User: The target is a DUF6471 domain-containing protein from Pseudomonadota.

Target sequence: MNEQTWNQRATNLLKSQMVLAGMSYEELIQRLAAIGVDESYKGIANKINRGTFSFVFFMQCMKALGVNEIRL

Starting antibody Fv, numbered sequentially along each chain: VH: EVQLVQSGAEVKKPGASVKVSCKASGYSFIPMVIHWVRQAPGQGLEWIGGISPEHDDTVYRRKFQGRVTMTADTSTSTVYMELSSLRSEDTAVYYCARAVHRPSFGVWGQGTLVTVSS VL: DVQVTQSPSSLSASVGDRVTITCRSSQSLLFTDGKNGLSWYLHKPGKAPQLLIYEASNRESGVPDRFSGSGSGTDFTLTISSLQPEDFATYYCMQSREAPLTFGQGTKVEIK

Predicted complex (target, then binder):
């Protein structure tokens, strides 16, 4: 499995959590702002789709979604 | 007011595929997240998966993984659910629903009966 | 998978009765912000399900105030304070705390 495939797995994991929650990128941005994380729509979309976001960013997204447990 | 209008009933043979459409109106389609739920005769409700048309994000219940594909056409404000390798136990009414509140399903399509018989 | 079990599976009632339906989850449905991933639906044959209650206790817009939801964590209750003729239906709870999203088996409320 190459680096692009792992990046796609990371992207898909974050995206699946958003779809489950019924959450748009705009709503995710608002919730991130409420916990002190500032993202633009373009910036967050690029970050998520590239799959190279930091683990810290992923944790911030999970907090914004209210998720404390995920299955890989 | 958001409305979801689904395609008409389908009769299929085992092994075929079915593609059910769900057209949204009344609100902006792009940020809308749509999930699919079915009910077989005499059975309860069963979640299938969901799609966010914004970036073609999907999630599928594992039991349907490999047989279900959800897509969106933003130019017609329509999502599709395709279920392949149909079996008689796939006979059900299929609903699309708008996900809200993390989620719950606040607006539902009218349902599409899919009958799989030999 | 998170299982949700409704009780009773069916009940008979008269117009004006108070009806109580319970939903029990195999795991806590609490999110980290204190809200619960639990919703209640009304379903009549030939019609789409209708959302009644979201996040355990919040009434959806347009739902009559005779419907109320309560509970947190693993135990939840839907109450119909005074049953009306249009309330004879099957009721479902759904957990949305984690995938797969799962429904209770349903509670059929029948006219006595």
């Amino acid at each position: 499995m190459n680096e692009q495939t792992w990046n796609q797995r990371a992207t898909n994991l974050l995206k699946s959590q958003m779809v489950l929650a019924g959450m748009s990128y705009e709503e995710l941005i608002q919730r991130l702002a409420a916990i002190g994380v500032d993202e633009s729509y373009k910036g967050i979309a690029n970050k998520i789709n590239r799959g190279t976001f930091s683990f810290v960013f992923f944790m911030q997204c999970m907090k914004a979604l209210g998720v404390n447990e995920i299955r890989l | 007011e958001v409305q979801l209008v689904q395609s008409g009933a389908e009769v299929k043979k085992p092994g075929a595929s079915v593609k059910v459409s769900c057209k949204a109106s009344g609100y902006s389609f792009i940020p809308m997240v749509i999930h699919w739920v079915r009910q077989a005769p005499g059975q309860g409700l069963e979640w299938i998966g969901g799609i966010s048309p914004e970036h073609d994000d999907t999630v599928y219940r594992r039991k349907f993984q490999g047989r279900v594909t959800m897509t969106a056409d933003t130019s017609t404000s329509t999502v599709y659910m395709e279920l392949s390798s149909l079996r008689s136990e796939d006979t059900a009414v299929y609903y699309c629903a708008r996900a809200v509140h993390r989620p719950s399903f606040g607006v539902w399509g009218q349902g599409t009966l899919v009958t799989v018989s030999s | 998978d998170v299982q949700v079990t409704q009780s009773p599976s069916s009940l008979s009632a008269s117009v004006g009765d108070r009806v109580t339906i319970t939903c029990r989850s195999s795991q806590s449905l609490l999110f980290t912000d204190g809200k619960n991933g639990l919703s209640w639906y009304l379903h009549k044959p030939g019609k789409a399900p209708q959302l009644l209650i979201y996040e355990a206790s919040n009434r959806e817009s347009g739902v009559p105030d005779r419907f109320s939801g309560s509970g947190s964590g693993t135990d939840f209750t839907l109450t119909i304070s005074s049953l009306q003729p249009e309330d004879f239906a099957t009721y479902y709870c759904m957990q949305s705390r984690e995938a797969p999203l799962t429904f209770g088996q349903g509670t059929k409320v029948e006219i006595k």

Every structure and outcome here is computed, not measured. What does light-chain A99Y do?

Expert: This variant is predicted to bind about as well as the start, which remains the reference. Alanine and tyrosine both rest against target L20, and the ring finds no new partner.

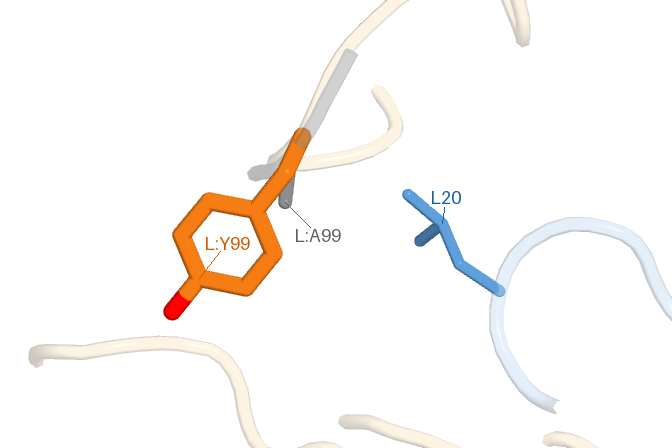
Light-chain A99Y beside target L20, with the old side chain gray, the new one orange and the target blue. Throughout, dashed lines are the polar contacts of just the one model drawn; the description keeps to bonds found in a majority of the models.

User: What about heavy-chain E54F?

Expert: It is predicted to bind worse. The CDR-H2 glutamate lies against target Y25 and Y41, hydrogen-bonding to Y41 and the Y25 backbone. Phenylalanine's side chain cannot form those bonds, a plausible cause, though the variant has no reliable modelled structure.

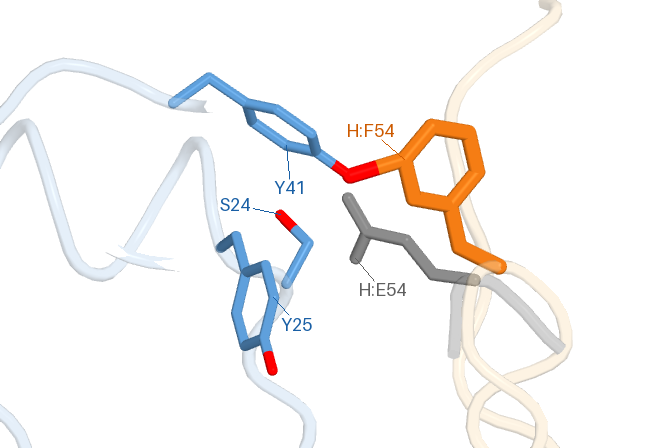
Heavy-chain E54F with target S24, Y25 and Y41.

User: And heavy-chain H35V?

Expert: Predicted binding is far worse. The CDR-H1 histidine touches target L20 and hydrogen-bonds to the V19 backbone. The shorter, nonpolar valine may fill this site poorly, but its placement is uncertain.

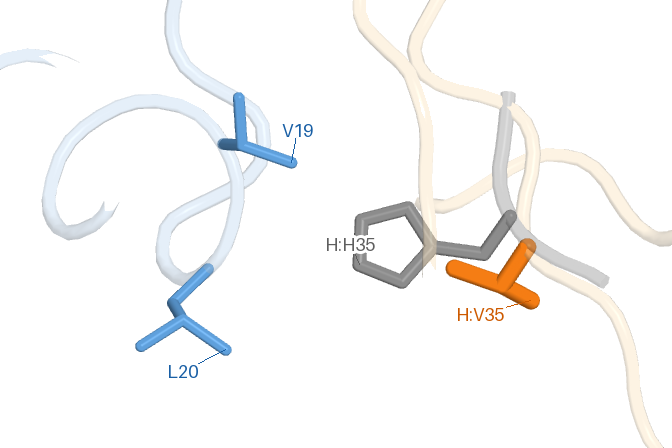
Heavy-chain H35V with target V19 and L20.

User: How does heavy-chain P31T/V33I/E54V fare?

Expert: The combination is predicted to bind worse. In the reference, heavy-chain P31 grazes target S24, heavy-chain V33 covers target V19 and G22, and heavy-chain E54 bonds to target Y25 and Y41. With no dependable structure for the variant, the loss cannot be assigned to one replacement.

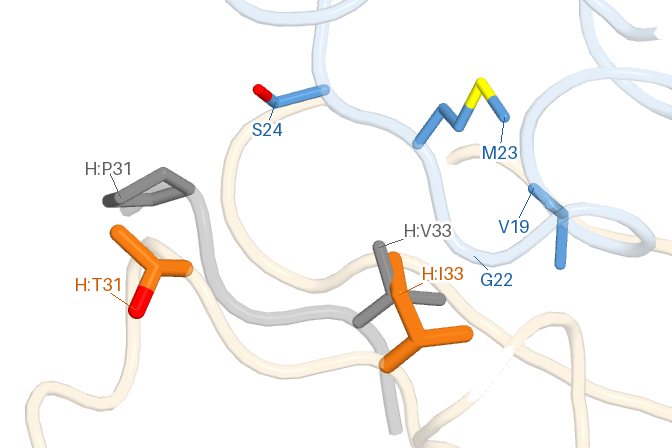
Heavy-chain P31T/V33I with target V19, G22 and S24.

User: What happens with light-chain E98Y?

Expert: This variant is predicted to bind far better and becomes the reference. The CDR-L3 glutamate forms a salt bridge with target R71 but sits close to the negative target E69. Tyrosine gives up the bridge to lean on E69 and hydrogen-bond to it, while light-chain F31 gains contact with target V67. Relief of charge repulsion probably contributes.

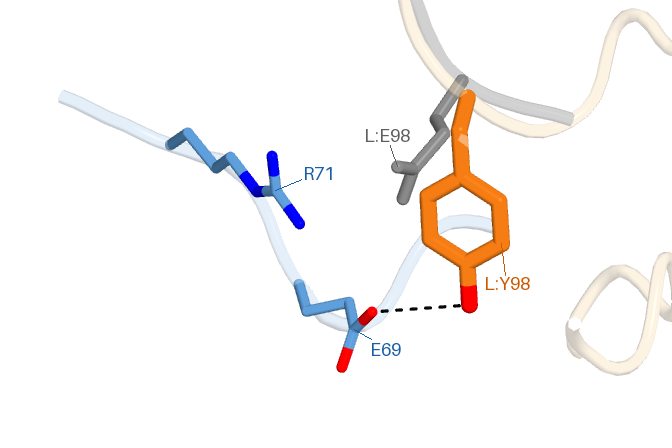
Light-chain E98Y with target E69 and R71.

User: And light-chain F31Y?

Expert: It is predicted to bind worse. The CDR-L1 phenylalanine touches target G66 and V67, whereas tyrosine keeps only G66. Heavy-chain R102 also loses its backbone hydrogen bond with target A21, so the added hydroxyl may shift the wider fit.

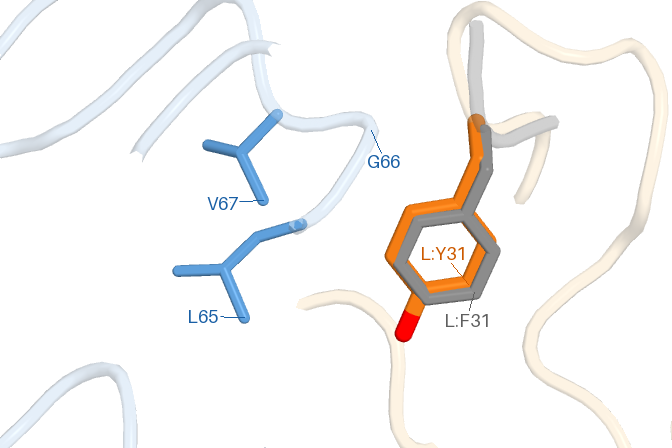
Light-chain F31Y with target L65, G66 and V67.

User: What does heavy-chain S52Y do?

Expert: Predicted binding becomes far worse. The CDR-H2 serine only brushes target V19. Tyrosine reaches target S24 and Y25, but heavy-chain E54 loses its bond to the Y25 backbone and its packing against target Y41, and heavy-chain H35 leaves target L20. The ring appears to crowd out its neighbours' contacts.

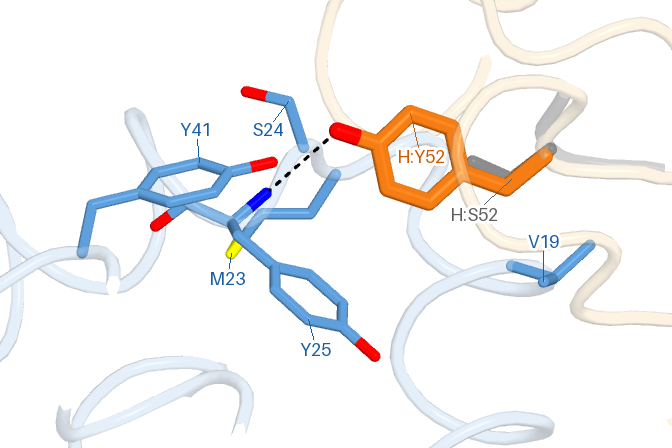
Heavy-chain S52Y with target V19, S24, Y25 and Y41.

User: What about heavy-chain V33A/R102G with light-chain T32V?

Expert: Together they are predicted to bind worse. Alanine retains little of valine's contact with target V19 and G22. Glycine in CDR-H3 loses arginine's hydrogen bonds to the target backbone at A21 and L65. Light-chain T32 bonds to target G66 and touches N68, while valine there makes no stable contact. Heavy-chain V59 gains target L20, but heavy-chain H35 and P103 lose it, and H35 also loses its hydrogen bond. No replacement can be singled out.

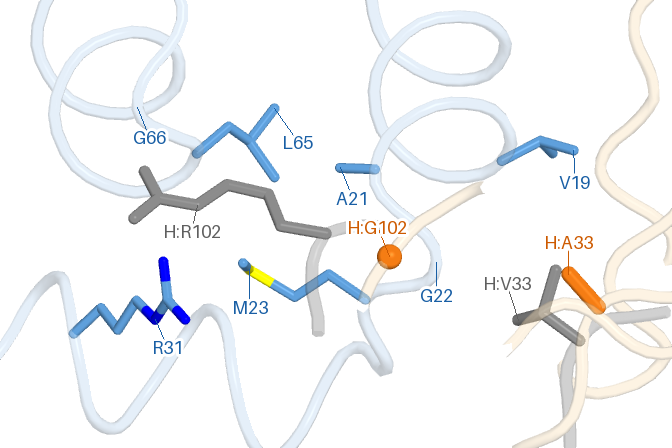
Heavy-chain V33A/R102G with target V19, A21, G22 and L65.

User: And heavy-chain P103R with light-chain F31M/R97K?

Expert: This variant is predicted to bind better, and all three replacements enter the reference. Heavy-chain R103 keeps proline's contact with target A21, gives up L20 and hydrogen-bonds to the L65 backbone. Heavy-chain R102 moves its backbone bond from target A21 to G22 and gains a salt bridge with E27. Heavy-chain V59 gains target L20, while heavy-chain H35 loses its contacts with V19 and L20.

Both light-chain positions lose target V67, with M31 only skimming target G66 and K97 preserving the bond to target N68. This variant alone cannot show which replacement helps.

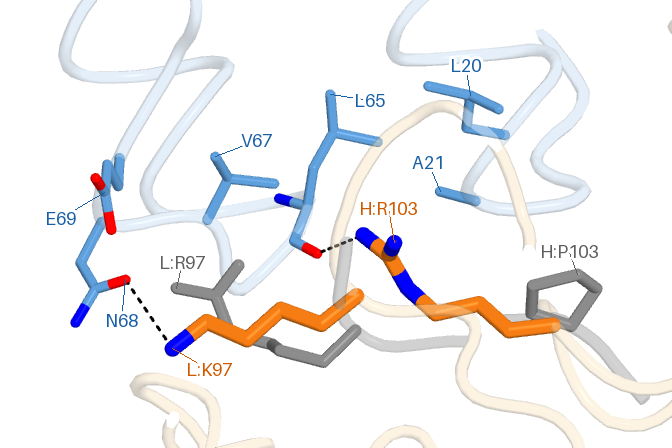
Heavy-chain P103R and light-chain R97K with target L20, A21, L65 and N68.

User: What if heavy-chain R103P restores the proline?

Expert: The reversal is predicted to bind worse, so arginine stays. Proline regains target L20, and heavy-chain H35 recovers its contacts. However, the bond to target L65 disappears, as does the bridge from heavy-chain R102 to target E27. This isolates a benefit from arginine, probably through its reach and its effect on the loop's shape.

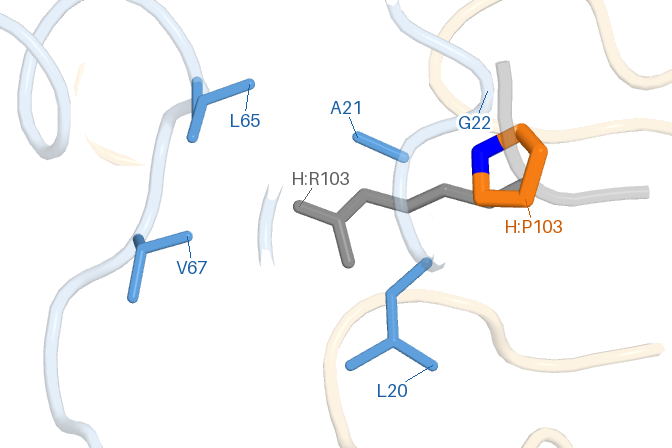
Heavy-chain R103P with target L20, A21 and L65.

User: How about heavy-chain E54S?

Expert: Predicted binding is worse. Serine makes no lasting target contact, whereas glutamate bonds to target Y25 and Y41. Polarity without sufficient length seems inadequate here.

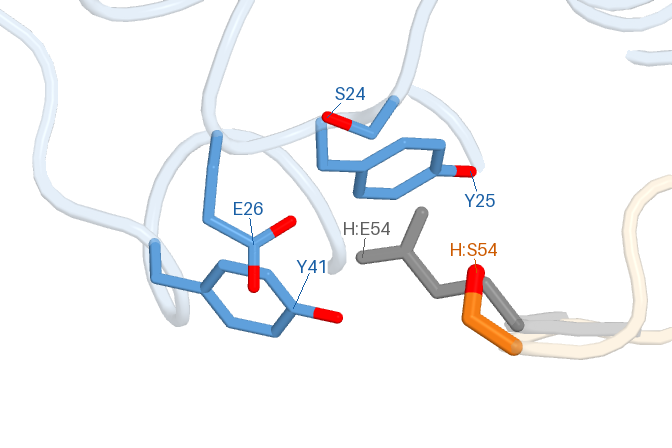
Heavy-chain E54S with target Y25 and Y41.

User: What of heavy-chain D57I/R103E with light-chain T32A?

Expert: This variant is predicted to bind far worse. In the reference, heavy-chain D57 forms a salt bridge with target K15 and a hydrogen bond with Y25. Heavy-chain R103 and light-chain T32 bond to the target backbone at L65 and G66, respectively. The replacements remove the side-chain groups involved, but the new complex cannot be modelled with confidence, and their separate effects are unknown.

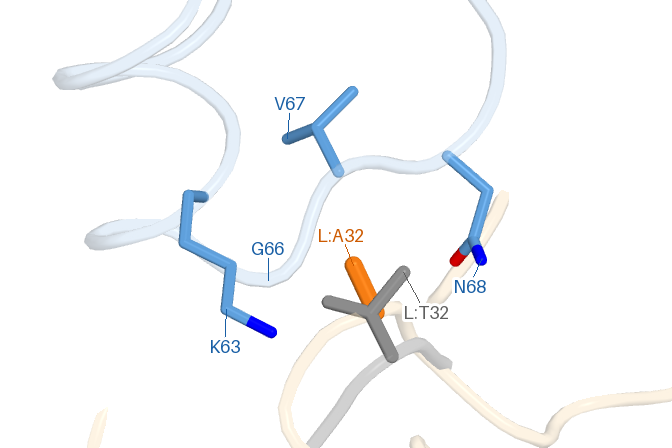
Light-chain T32A with target K63, G66 and N68.

User: And heavy-chain V59F/R102V/R103W?

Expert: Far worse binding is predicted. Heavy-chain V59 fits against target S16, V19 and L20, while the arginines engage target A21, E27 and L65, among others. Crowding and lost polar bonds are both possible causes, but there is no trustworthy structure to distinguish them.

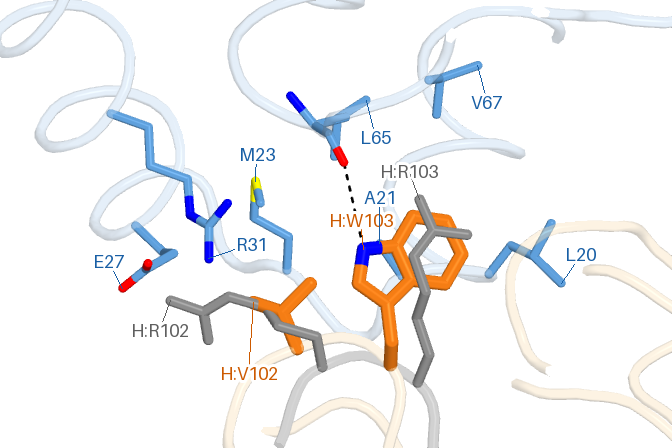
Heavy-chain R102V/R103W with target A21, E27, R31 and L65.

User: What does light-chain Y98F do?

Expert: Predicted binding is essentially unchanged, and the reference keeps tyrosine. Phenylalanine still lies against target E69 without the hydrogen bond. The gain from light-chain E98Y therefore probably reflects ring packing, removal of the negative charge, or both.

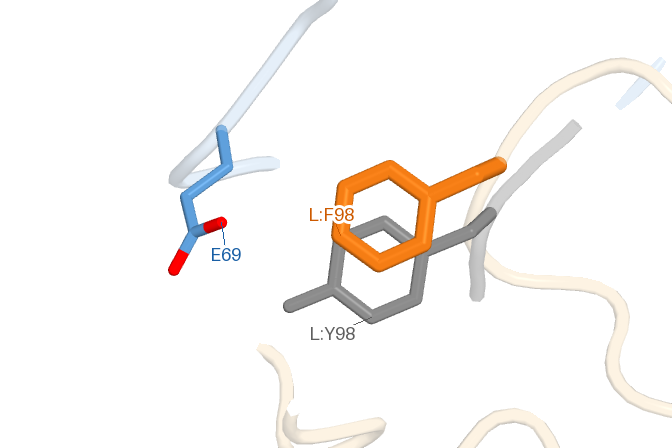
Light-chain Y98F with target E69.

User: What about heavy-chain H55L?

Expert: It is predicted to bind better and becomes the reference. The CDR-H2 histidine touches target Y25 and hydrogen-bonds to Y41. Leucine instead nestles among target K15, M18 and Y25, with its backbone bonding to K15. Heavy-chain H35 and D57 gain bonds to the target backbone at V19 and S16, and heavy-chain A99 meets target G22. The salt bridges to target K15 and E27 disappear, suggesting that the nonpolar fit and new bonds outweigh them.

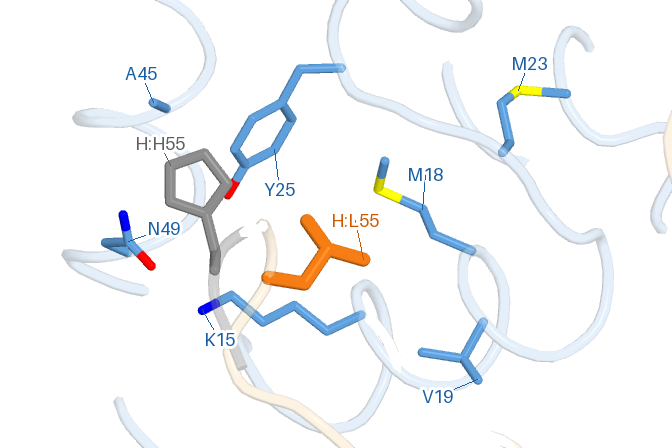
Heavy-chain H55L with target K15, M18 and Y25.

User: Which design comes out best overall?

Expert: The design carrying heavy-chain H55L/P103R and light-chain F31M/R97K/E98Y, which is predicted to bind far better than the start and has a confidently modelled interface.

Its sequence: VH: EVQLVQSGAEVKKPGASVKVSCKASGYSFIPMVIHWVRQAPGQGLEWIGGISPELDDTVYRRKFQGRVTMTADTSTSTVYMELSSLRSEDTAVYYCARAVHRRSFGVWGQGTLVTVSS VL: DVQVTQSPSSLSASVGDRVTITCRSSQSLLMTDGKNGLSWYLHKPGKAPQLLIYEASNRESGVPDRFSGSGSGTDFTLTISSLQPEDFATYYCMQSKYAPLTFGQGTKVEIK

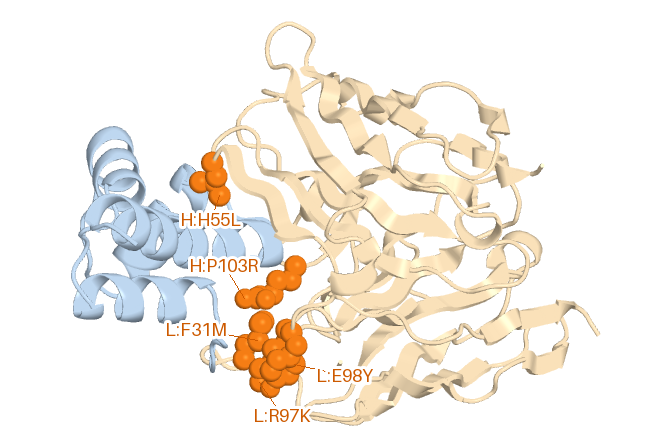
The whole final complex, with the target pale blue, the binder pale orange and side chains that differ from the start as orange spheres.

User: What does this target want from a binder?

Expert: The predictions favor nonpolar cover over the mostly helical target stretch from K15 to G22, supplied by heavy-chain V33, W47, L55 and V59. Around it, they favor side chains that can reach and hydrogen-bond to the target backbone: heavy-chain H35 to target V19, heavy-chain E54 to target Y25, and heavy-chain R103 to target L65. Beside target E69, light-chain position 98 does best with an uncharged aromatic ring, while light-chain position 99 accepts alanine or tyrosine.

They disfavor glutamate at light-chain 98 and tyrosine at light-chain 31. On the heavy chain, they disfavor a bulky ring at 52, valine at 35, proline at 103, and short or nonpolar side chains at 54. A replacement is best judged across the whole interface, since a new contact can displace others and predicted binding can improve even as a salt bridge is lost.